Designing a minibinder against a Sorangium cellulosum sigma factor domain

The surface covered by this binder was a largely hydrophobic patch of helices, with charged side chains and short loops around it. It belonged to the RNA polymerase sigma factor 70 region 4 type 2 domain-containing protein of Sorangium cellulosum.

Target sequence: MPLVTGEEPSPHGPVEARSVLEVLRLVDPRERAVLVLVGTGEDVTEVARVLRVPVGTAFTRLRRGRRRLAAMLARWPPRRRS

Starting binder, 93 residues: SDEEKEKNIEIAYERLLKLNGIKGEISIREVLSSPRLLAQLILMVDLIEQLPNLSDEEQKKLDEKIVEIFRKNKGKEAFKKYNELVKEAAKKQ

The two are predicted to dock like this:
Amino acid sequence: MPLVTGEEPSPHGPVEARSVLEVLRLVDPRERAVLVLVGTGEDVTEVARVLRVPVGTAFTRLRRGRRRLAAMLARWPPRRRS
Amino acid sequence: SDEEKEKNIEIAYERLLKLNGIKGEISIREVLSSPRLLAQLILMVDLIEQLPNLSDEEQKKLDEKIVEIFRKNKGKEAFKKYNELVKEAAKKQ
Repeated sequence: MPLVTGEEPSPHGPVEARSVLEVLRLVDPRERAVLVLVGTGEDVTEVARVLRVPVGTAFTRLRRGRRRLAAMLARWPPRRRS
Repeated sequence: SDEEKEKNIEIAYERLLKLNGIKGEISIREVLSSPRLLAQLILMVDLIEQLPNLSDEEQKKLDEKIVEIFRKNKGKEAFKKYNELVKEAAKKQ
């Protein structure tokens, strides 16, 4: 029984998996690899060594990935799609 | 199917929070802003996308292993163990 009265909260609940997928898909796989390694506690210099990329590349990937996540979060939650 | 992936991602998200001892309400914004939780979420979602035919129990077991890998390992070792986990799971398909 769907109950809708006035200013109803989103029917999708607190997590909308489609939106999570869209956020993560905007992050290129190489940027995701950097985000994961930073999340394991490595600093960016070690991330560059592990991934065998120049340090500047690792920093760029980290910044770009975080920027894309921040941009998507500024629009969160996405609304009214079916 | 896309609908099953979305359901499995919702389940994985809730499992992520529980396995990390998060008992209160937390926003997706807070989760995505935590480097450790973000990393685990990325890997759980990547697992679902790579292996879309896992059963709920198989997925639960793999998610538990991902969190355990992060608890016990850092950096390259964690990433390596995750990749091995995915390869082994793919062989069982």

The binder's helix 3 lay against target Leu24, Leu35 and Val36. Helix 1 covered target Val20 and Leu21, helix 2 reached Leu73 and Trp76, and helices 4 and 5 met the target around Thr40. All structures and binding outcomes here were computed, and none was measured. Each variant was made from the best design so far, called the reference, and compared with it. Mutations always refer to the binder.

Variant 1. Glu10Phe/Leu32Lys replaced a helix 1 glutamate that grazed target Val15 and Ala17, and a helix 2 leucine that rested on target Leu73. Computationally, this binder bound far less favorably than the reference. It shifted, placing Phe10 against target Trp76 and Pro78, and Lys32 against Ala70. A charge may have suited the Leu73 surface poorly, or the new ring may have drawn helix 1 out of place.

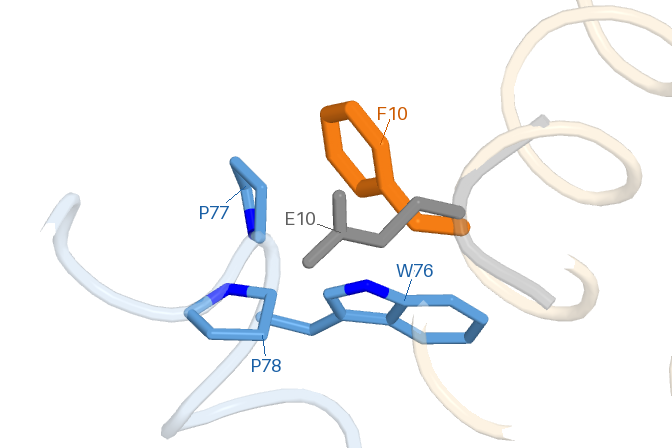
Glu10Phe near target Trp76, Pro77 and Pro78, with the old binder laid onto the new pose, the old side chain gray, the new one orange and target residues blue. Dashes in these pictures mark polar contacts in a single prediction; the text follows the consensus of the predictions, so the two can differ.

Variant 2. Glu6Trp/Phe70Trp changed a helix 1 glutamate that touched target Ala17 and formed a salt bridge with Arg18, and a helix 4 phenylalanine lying on target Thr40. Upon these mutations, the complex was predicted to form much less readily. In a shifted pose, Trp6 met target Ala17, Val20 and Trp76, while Trp70 met Val36 and Thr40. The lost salt bridge or either bulky ring could have been responsible.

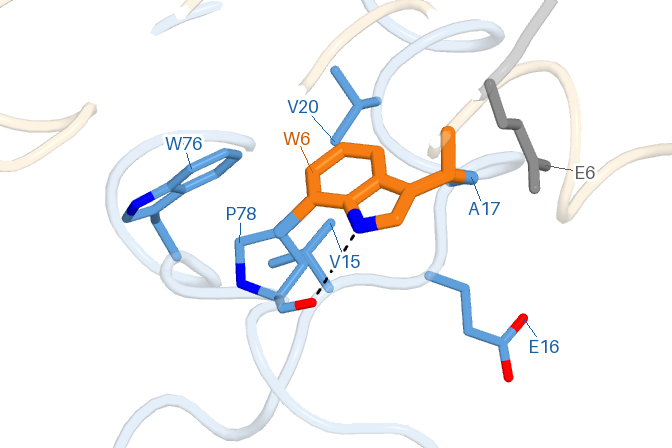
Glu6Trp near target Ala17, Val20 and Trp76, with the old binder superimposed on the new pose.

Variant 3. Ile28Trp enlarged a helix 2 residue seated against target Val20 and Trp76. Introducing it decreased the predicted affinity. The tryptophan kept both partners and added target His12 and Glu16, but the binder moved, parting its Ile42 from target Leu35 and its Val45 from target Leu24. The larger side chain seemed to gain local contacts at the expense of central packing.

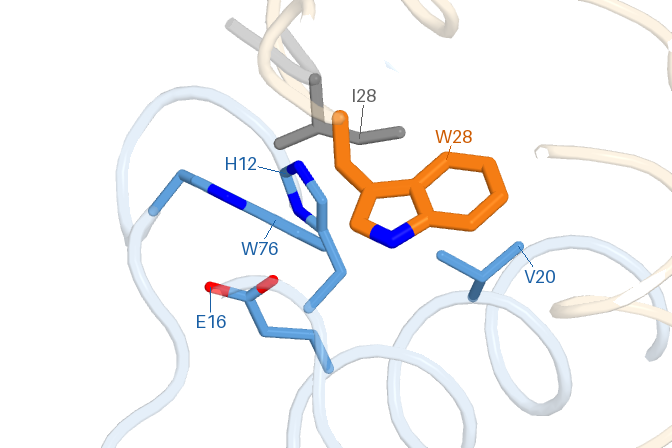
Ile28Trp with target His12, Glu16, Val20 and Trp76.

Variant 4. Glu10Gly/Ala39Ser removed the side chain skimming target Val15 and Ala17, and added a hydroxyl to a helix 3 alanine tucked against target Val36 and Gly39. The pair was worth a look because it impaired modelled binding. Gly10 made no lasting contact, while Ser39 hydrogen-bonded to the Val36 backbone but no longer lay against Gly39. That bond may not have repaid the cost of taking a hydroxyl out of water, and glycine may have loosened helix 1.

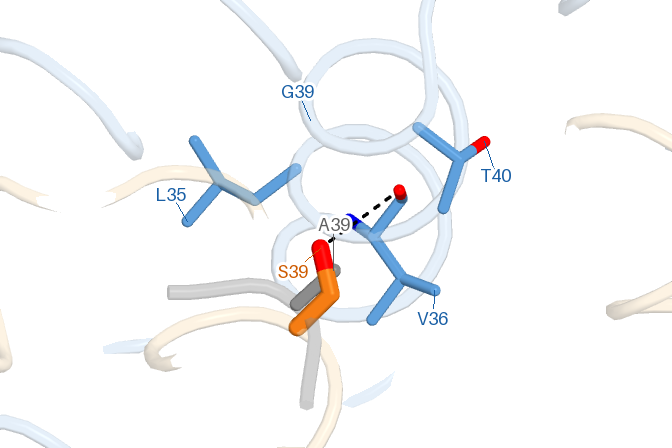
Ala39Ser with target Leu35, Val36, Gly39 and Thr40.

Variant 5. Phe79Ile exchanged a helix 5 ring, which lay on target Val36 and Leu37, for a smaller branched side chain. Computationally, this binder bound more favorably, and it became the reference. Ile79 kept only Leu37, while binder Phe70 gained target Gly39 and binder Ile42 lost target Arg32. Less bulk perhaps let helices 4 and 5 settle more comfortably on the target.

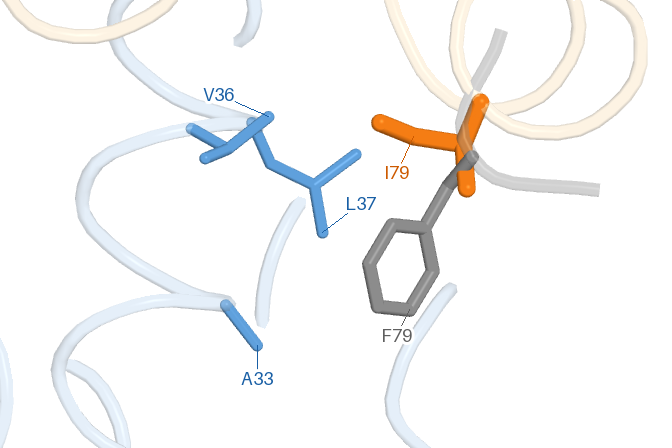
Phe79Ile with target Ala33, Val36 and Leu37.

Variant 6. Ile9Val/Tyr13Phe/Ile26Asp trimmed a helix 1 isoleucine touching target Leu21 and changed two residues without stable target contacts in the reference, in helix 1 and a loop. With these mutations, the complex was predicted to form more readily, and all three were carried forward. Val9 touched target Val20 and Leu21, Phe13 had no consistent partner, and Asp26 brushed target Trp76. Farther away, the backbones of binder Gly75 and Lys76 gained hydrogen bonds to target Thr40 and Glu42. The overall seating may have improved, but no single mutation could be credited.

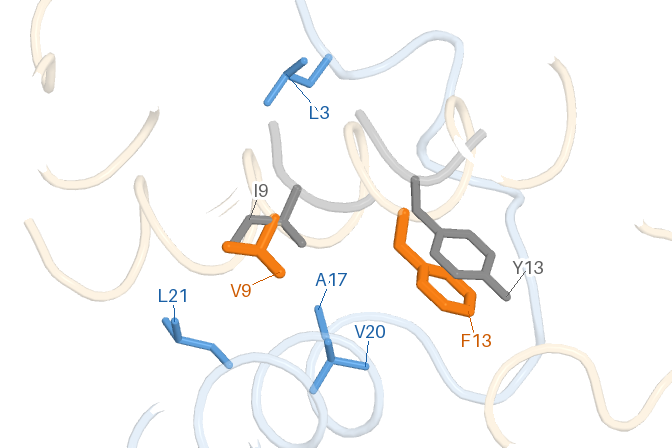
Ile9Val and Tyr13Phe with target Leu3, Ala17, Val20 and Leu21.

Variant 7. Leu32Gly/Arg36Glu removed the leucine covering target Leu73 and reversed a helix 3 charge at the edge of target Gly39 and Thr40. Introducing them greatly decreased the expected affinity. Gly32 only grazed target Ala70 and Leu73, Glu36 only grazed Gly39, and the displaced binder lost the contact between its Leu38 and target Leu35. As in variant 1, replacing Leu32 accompanied a large loss, suggesting a hydrophobic anchor, although neither variant changed it alone.

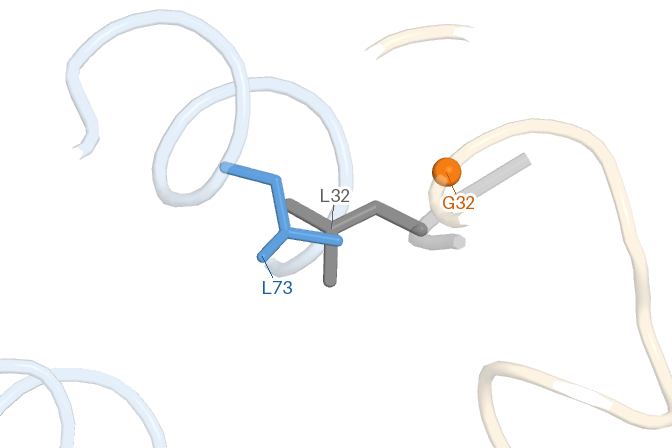
Leu32Gly beside target Leu73, with the old binder overlaid on the new pose.

Variant 8. Asp2Glu/Lys74Ser lengthened a helix 1 acid paired with target Arg25 and shortened a loop residue lightly touching target Thr40. In the computation, this binder bound more favorably and became the reference. Glu2 kept the salt bridge, and Ser74 stayed marginal. Binder Glu10 now lay on target Val20 and hydrogen-bonded to its backbone, though binder Glu6 approached the like-charged target Glu22. The longer acid may have let helix 1 adjust, or serine may have suited the loop better.

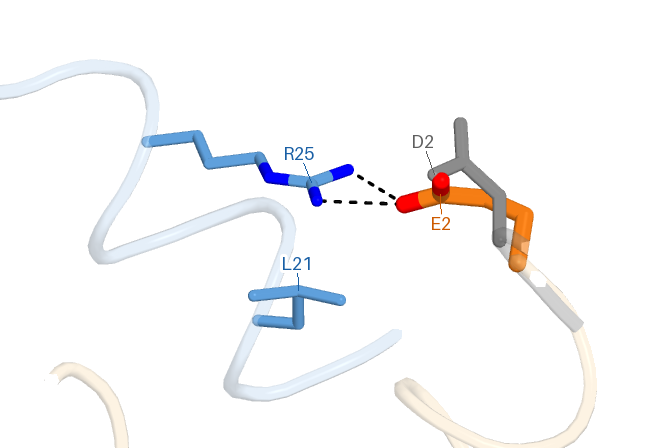
Asp2Glu with target Leu21 and Arg25.

Variant 9. Asn73Tyr placed a ring at a loop position with no persistent target contact. It was informative because it left predicted binding about the same, and it was not kept. The tyrosine found no partner either, which probably explained its lack of effect.

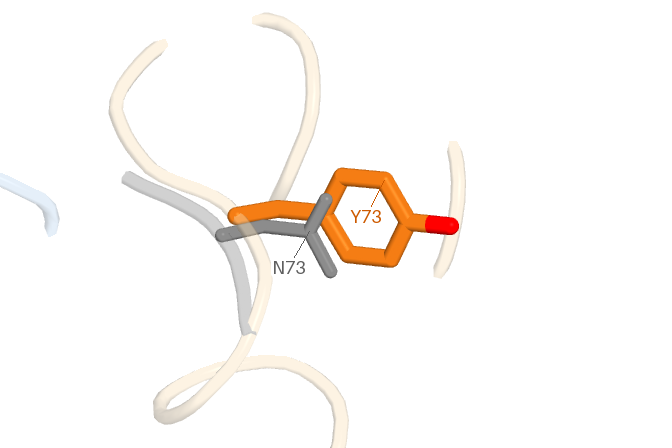
Asn73Tyr, with no target residue close enough to be drawn.

Variant 10. Glu10Ala/Ile28Leu/Ser74Lys changed the glutamate bonded to the target Val20 backbone, the isoleucine on target Trp76 and the serine near target Thr40. Computationally, this binder bound less favorably than the reference. Ala10 merely brushed target Gly13 and Ala17, Leu28 touched Glu16 and Trp76, and Lys74 reached Gly41. Losing the hydrogen bond was a plausible cost, but the three effects could not be separated here.

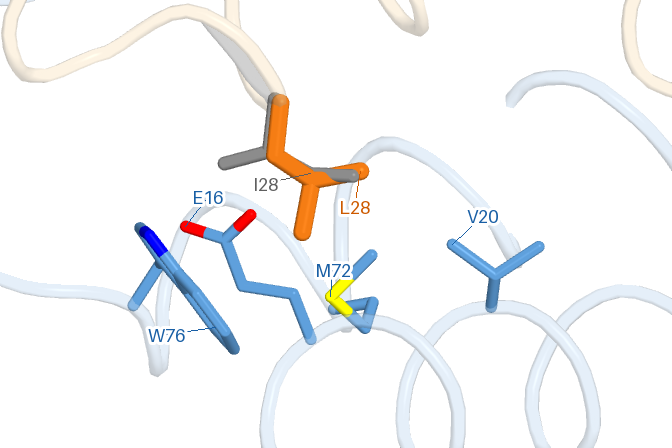
Ile28Leu near target Glu16, Val20, Met72 and Trp76, with the old binder laid onto the new pose.

Variant 11. Ser74Lys/Glu84Lys put lysines at the loop position skirting target Thr40 and at a helix 5 position without a target partner. Upon these mutations, the modelled complex formed less readily. Neither lysine gained a contact, yet binder Glu10 lost its hold on target Val20. Local contacts did not explain this, although added positive charge might have been unwelcome near an arginine-rich target.

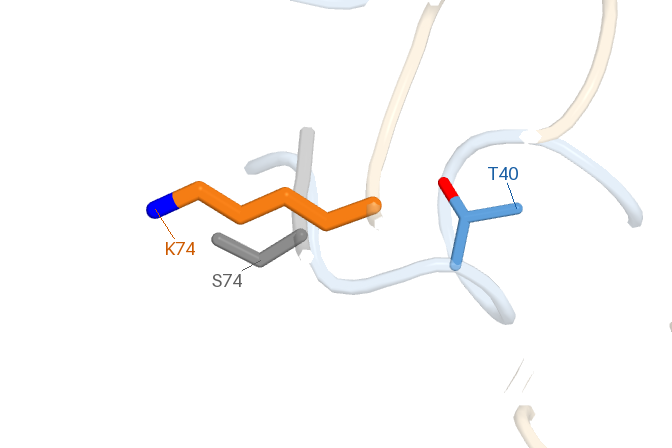
Ser74Lys beside target Thr40.

Variant 12. Glu10Ala/Ile28Leu again changed the residues touching target Val20 and Trp76, this time retaining Ser74. Introducing the pair decreased the predicted affinity, so a loss like that of variant 10 did not require the lysine. Ala10 rested on target Ala17, and Leu28 stayed on Trp76. Alanine's inability to form a side-chain hydrogen bond offered one explanation, and leucine's different branching another.

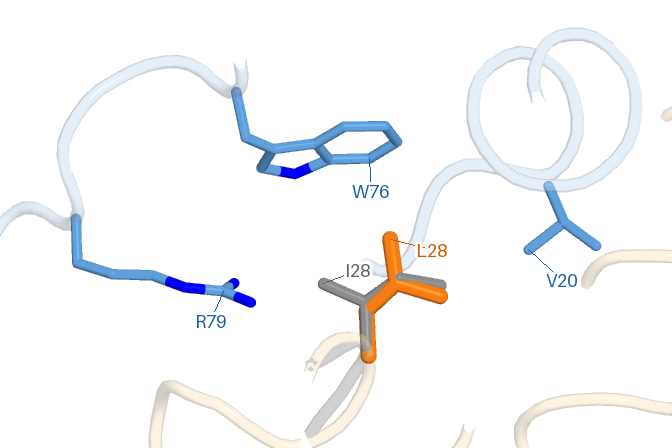
Ile28Leu near target Val20, Trp76 and Arg79, with the old binder superimposed on the new pose.

Variant 13. Ala39Gly removed the methyl group nestled against target Val36 and Gly39. This small mutation deserved attention because, by itself, it impaired predicted binding. The glycine scarcely reached Val36, the pose shifted, and binder Glu10 lost its hydrogen bond to target Val20. The methyl probably filled a snug nonpolar space and steadied helix 3, which would also fit the result with serine in variant 4.

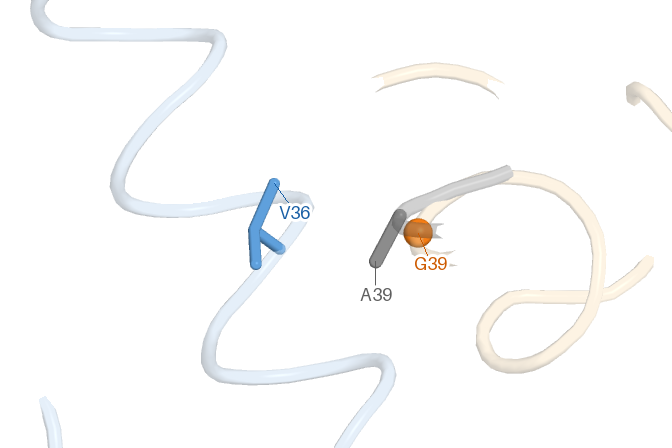
Ala39Gly beside target Val36, with the old binder overlaid on the new pose.

Variant 14. Asn73Tyr/Ser74Lys changed neighboring loop residues, the first without a target partner and the second just reaching target Thr40. Computationally, this binder bound less favorably than the reference. Both new side chains only skimmed Thr40, while binder Glu6 left target Leu21 and binder Glu10 lost its hydrogen bond. Because Asn73Tyr alone had been about neutral, Lys74 was the likelier cause, though its own contacts did not show why.

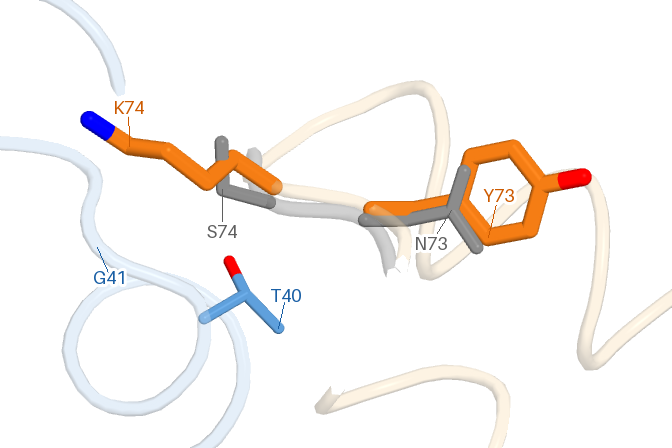
Asn73Tyr and Ser74Lys near target Thr40 and Gly41, with the old binder laid onto the new pose.

Variant 15. Ile28Leu/Asp63Met/Ser74Lys altered the isoleucine on target Trp76, a helix 4 aspartate with no regular target contact, and the serine beside target Thr40. With these mutations, the complex was predicted to form far less readily. Leu28 kept Trp76, Met63 found no partner, Lys74 touched target Gly41, and the binder's Glu10 hydrogen bond disappeared again. Removing an acid while adding a base may have hurt, as in variant 11, but the contacts did not explain the size of the loss.

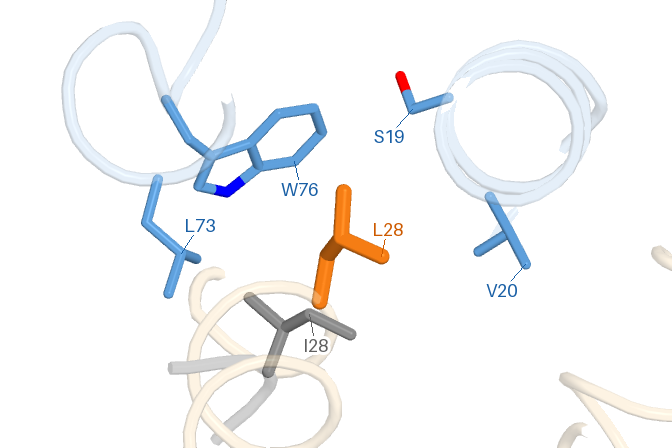
Ile28Leu with target Ser19, Val20, Leu73 and Trp76.

Variant 16. Pro35Tyr/Gly75Ser/Lys76Leu changed a helix 3 proline bordering target Gly39 and Arg66, and two residues leading into helix 5. Gly75 had shared a backbone hydrogen bond with target Thr40. Lys76 had bonded through its backbone to target Glu42 and lain on Val50, near the like-charged Arg49. Introducing these mutations sharply decreased the predicted affinity. The binder could not be placed reliably, so no new contacts could be read. The loop may have needed glycine's backbone freedom, but any of the three could have contributed.

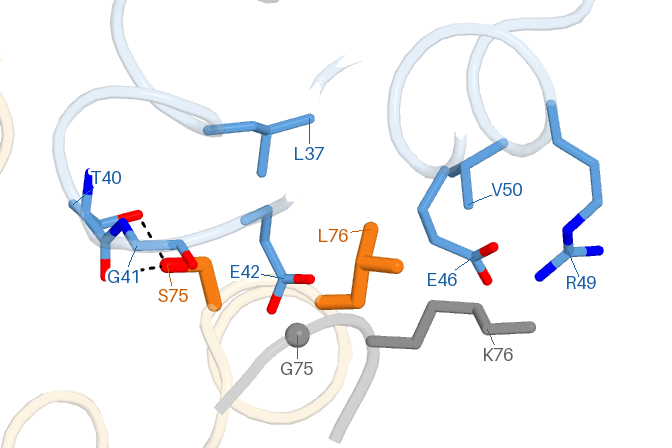
Gly75Ser and Lys76Leu with target Thr40, Glu42, Arg49 and Val50.

The best design was variant 8, which carried Asp2Glu/Ile9Val/Tyr13Phe/Ile26Asp/Lys74Ser/Phe79Ile. It was predicted to bind far better than the starting binder, and its interface was modelled with confidence.

Final sequence: SEEEKEKNVEIAFERLLKLNGIKGEDSIREVLSSPRLLAQLILMVDLIEQLPNLSDEEQKKLDEKIVEIFRKNSGKEAIKKYNELVKEAAKKQ

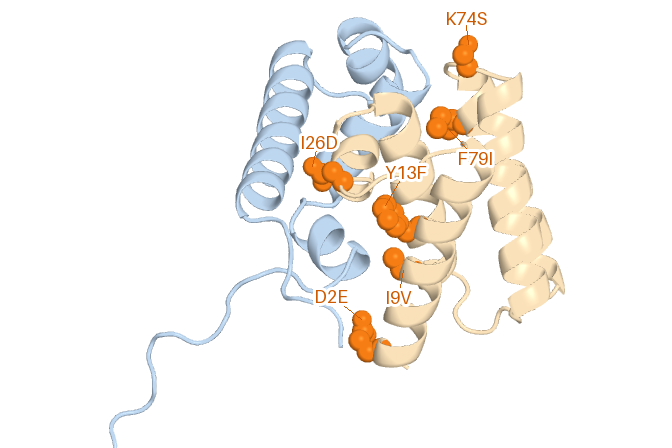
The whole final complex, with the target pale blue, the binder pale orange and side chains that differ from the start as orange spheres.

The predictions favored a closely fitted hydrophobic center on binder helix 3. Leu38, Leu41, Ile42, Leu43 and Val45 covered the target surface around Leu24, Leu35 and Val36, with a small alanine at binder position 39. On helix 2, the favored residues were aliphatic Ile28 and Leu32, against target Trp76 and Leu73, and Arg29, bonded to the Leu73 backbone. At binder position 79, isoleucine was preferred to phenylalanine.

Around that center, the predictions favored binder Val9 and Phe13 on the target's Val20 and Leu21 patch, acids at positions 2 and 49 facing target Arg25, and Glu10 at the Val20 backbone. At the target's Thr40 to Glu42 stretch, they favored hydrogen bonds from binder Arg36 and the backbones of Gly75 and Lys76, with serine at 74. They disfavored tryptophan at 28 and glycine at 39, each tested alone. On the less direct evidence of combined mutations, they also disfavored large rings at 6 and 10, loss of Leu32, lysine at 74 and changes to Gly75 and Lys76.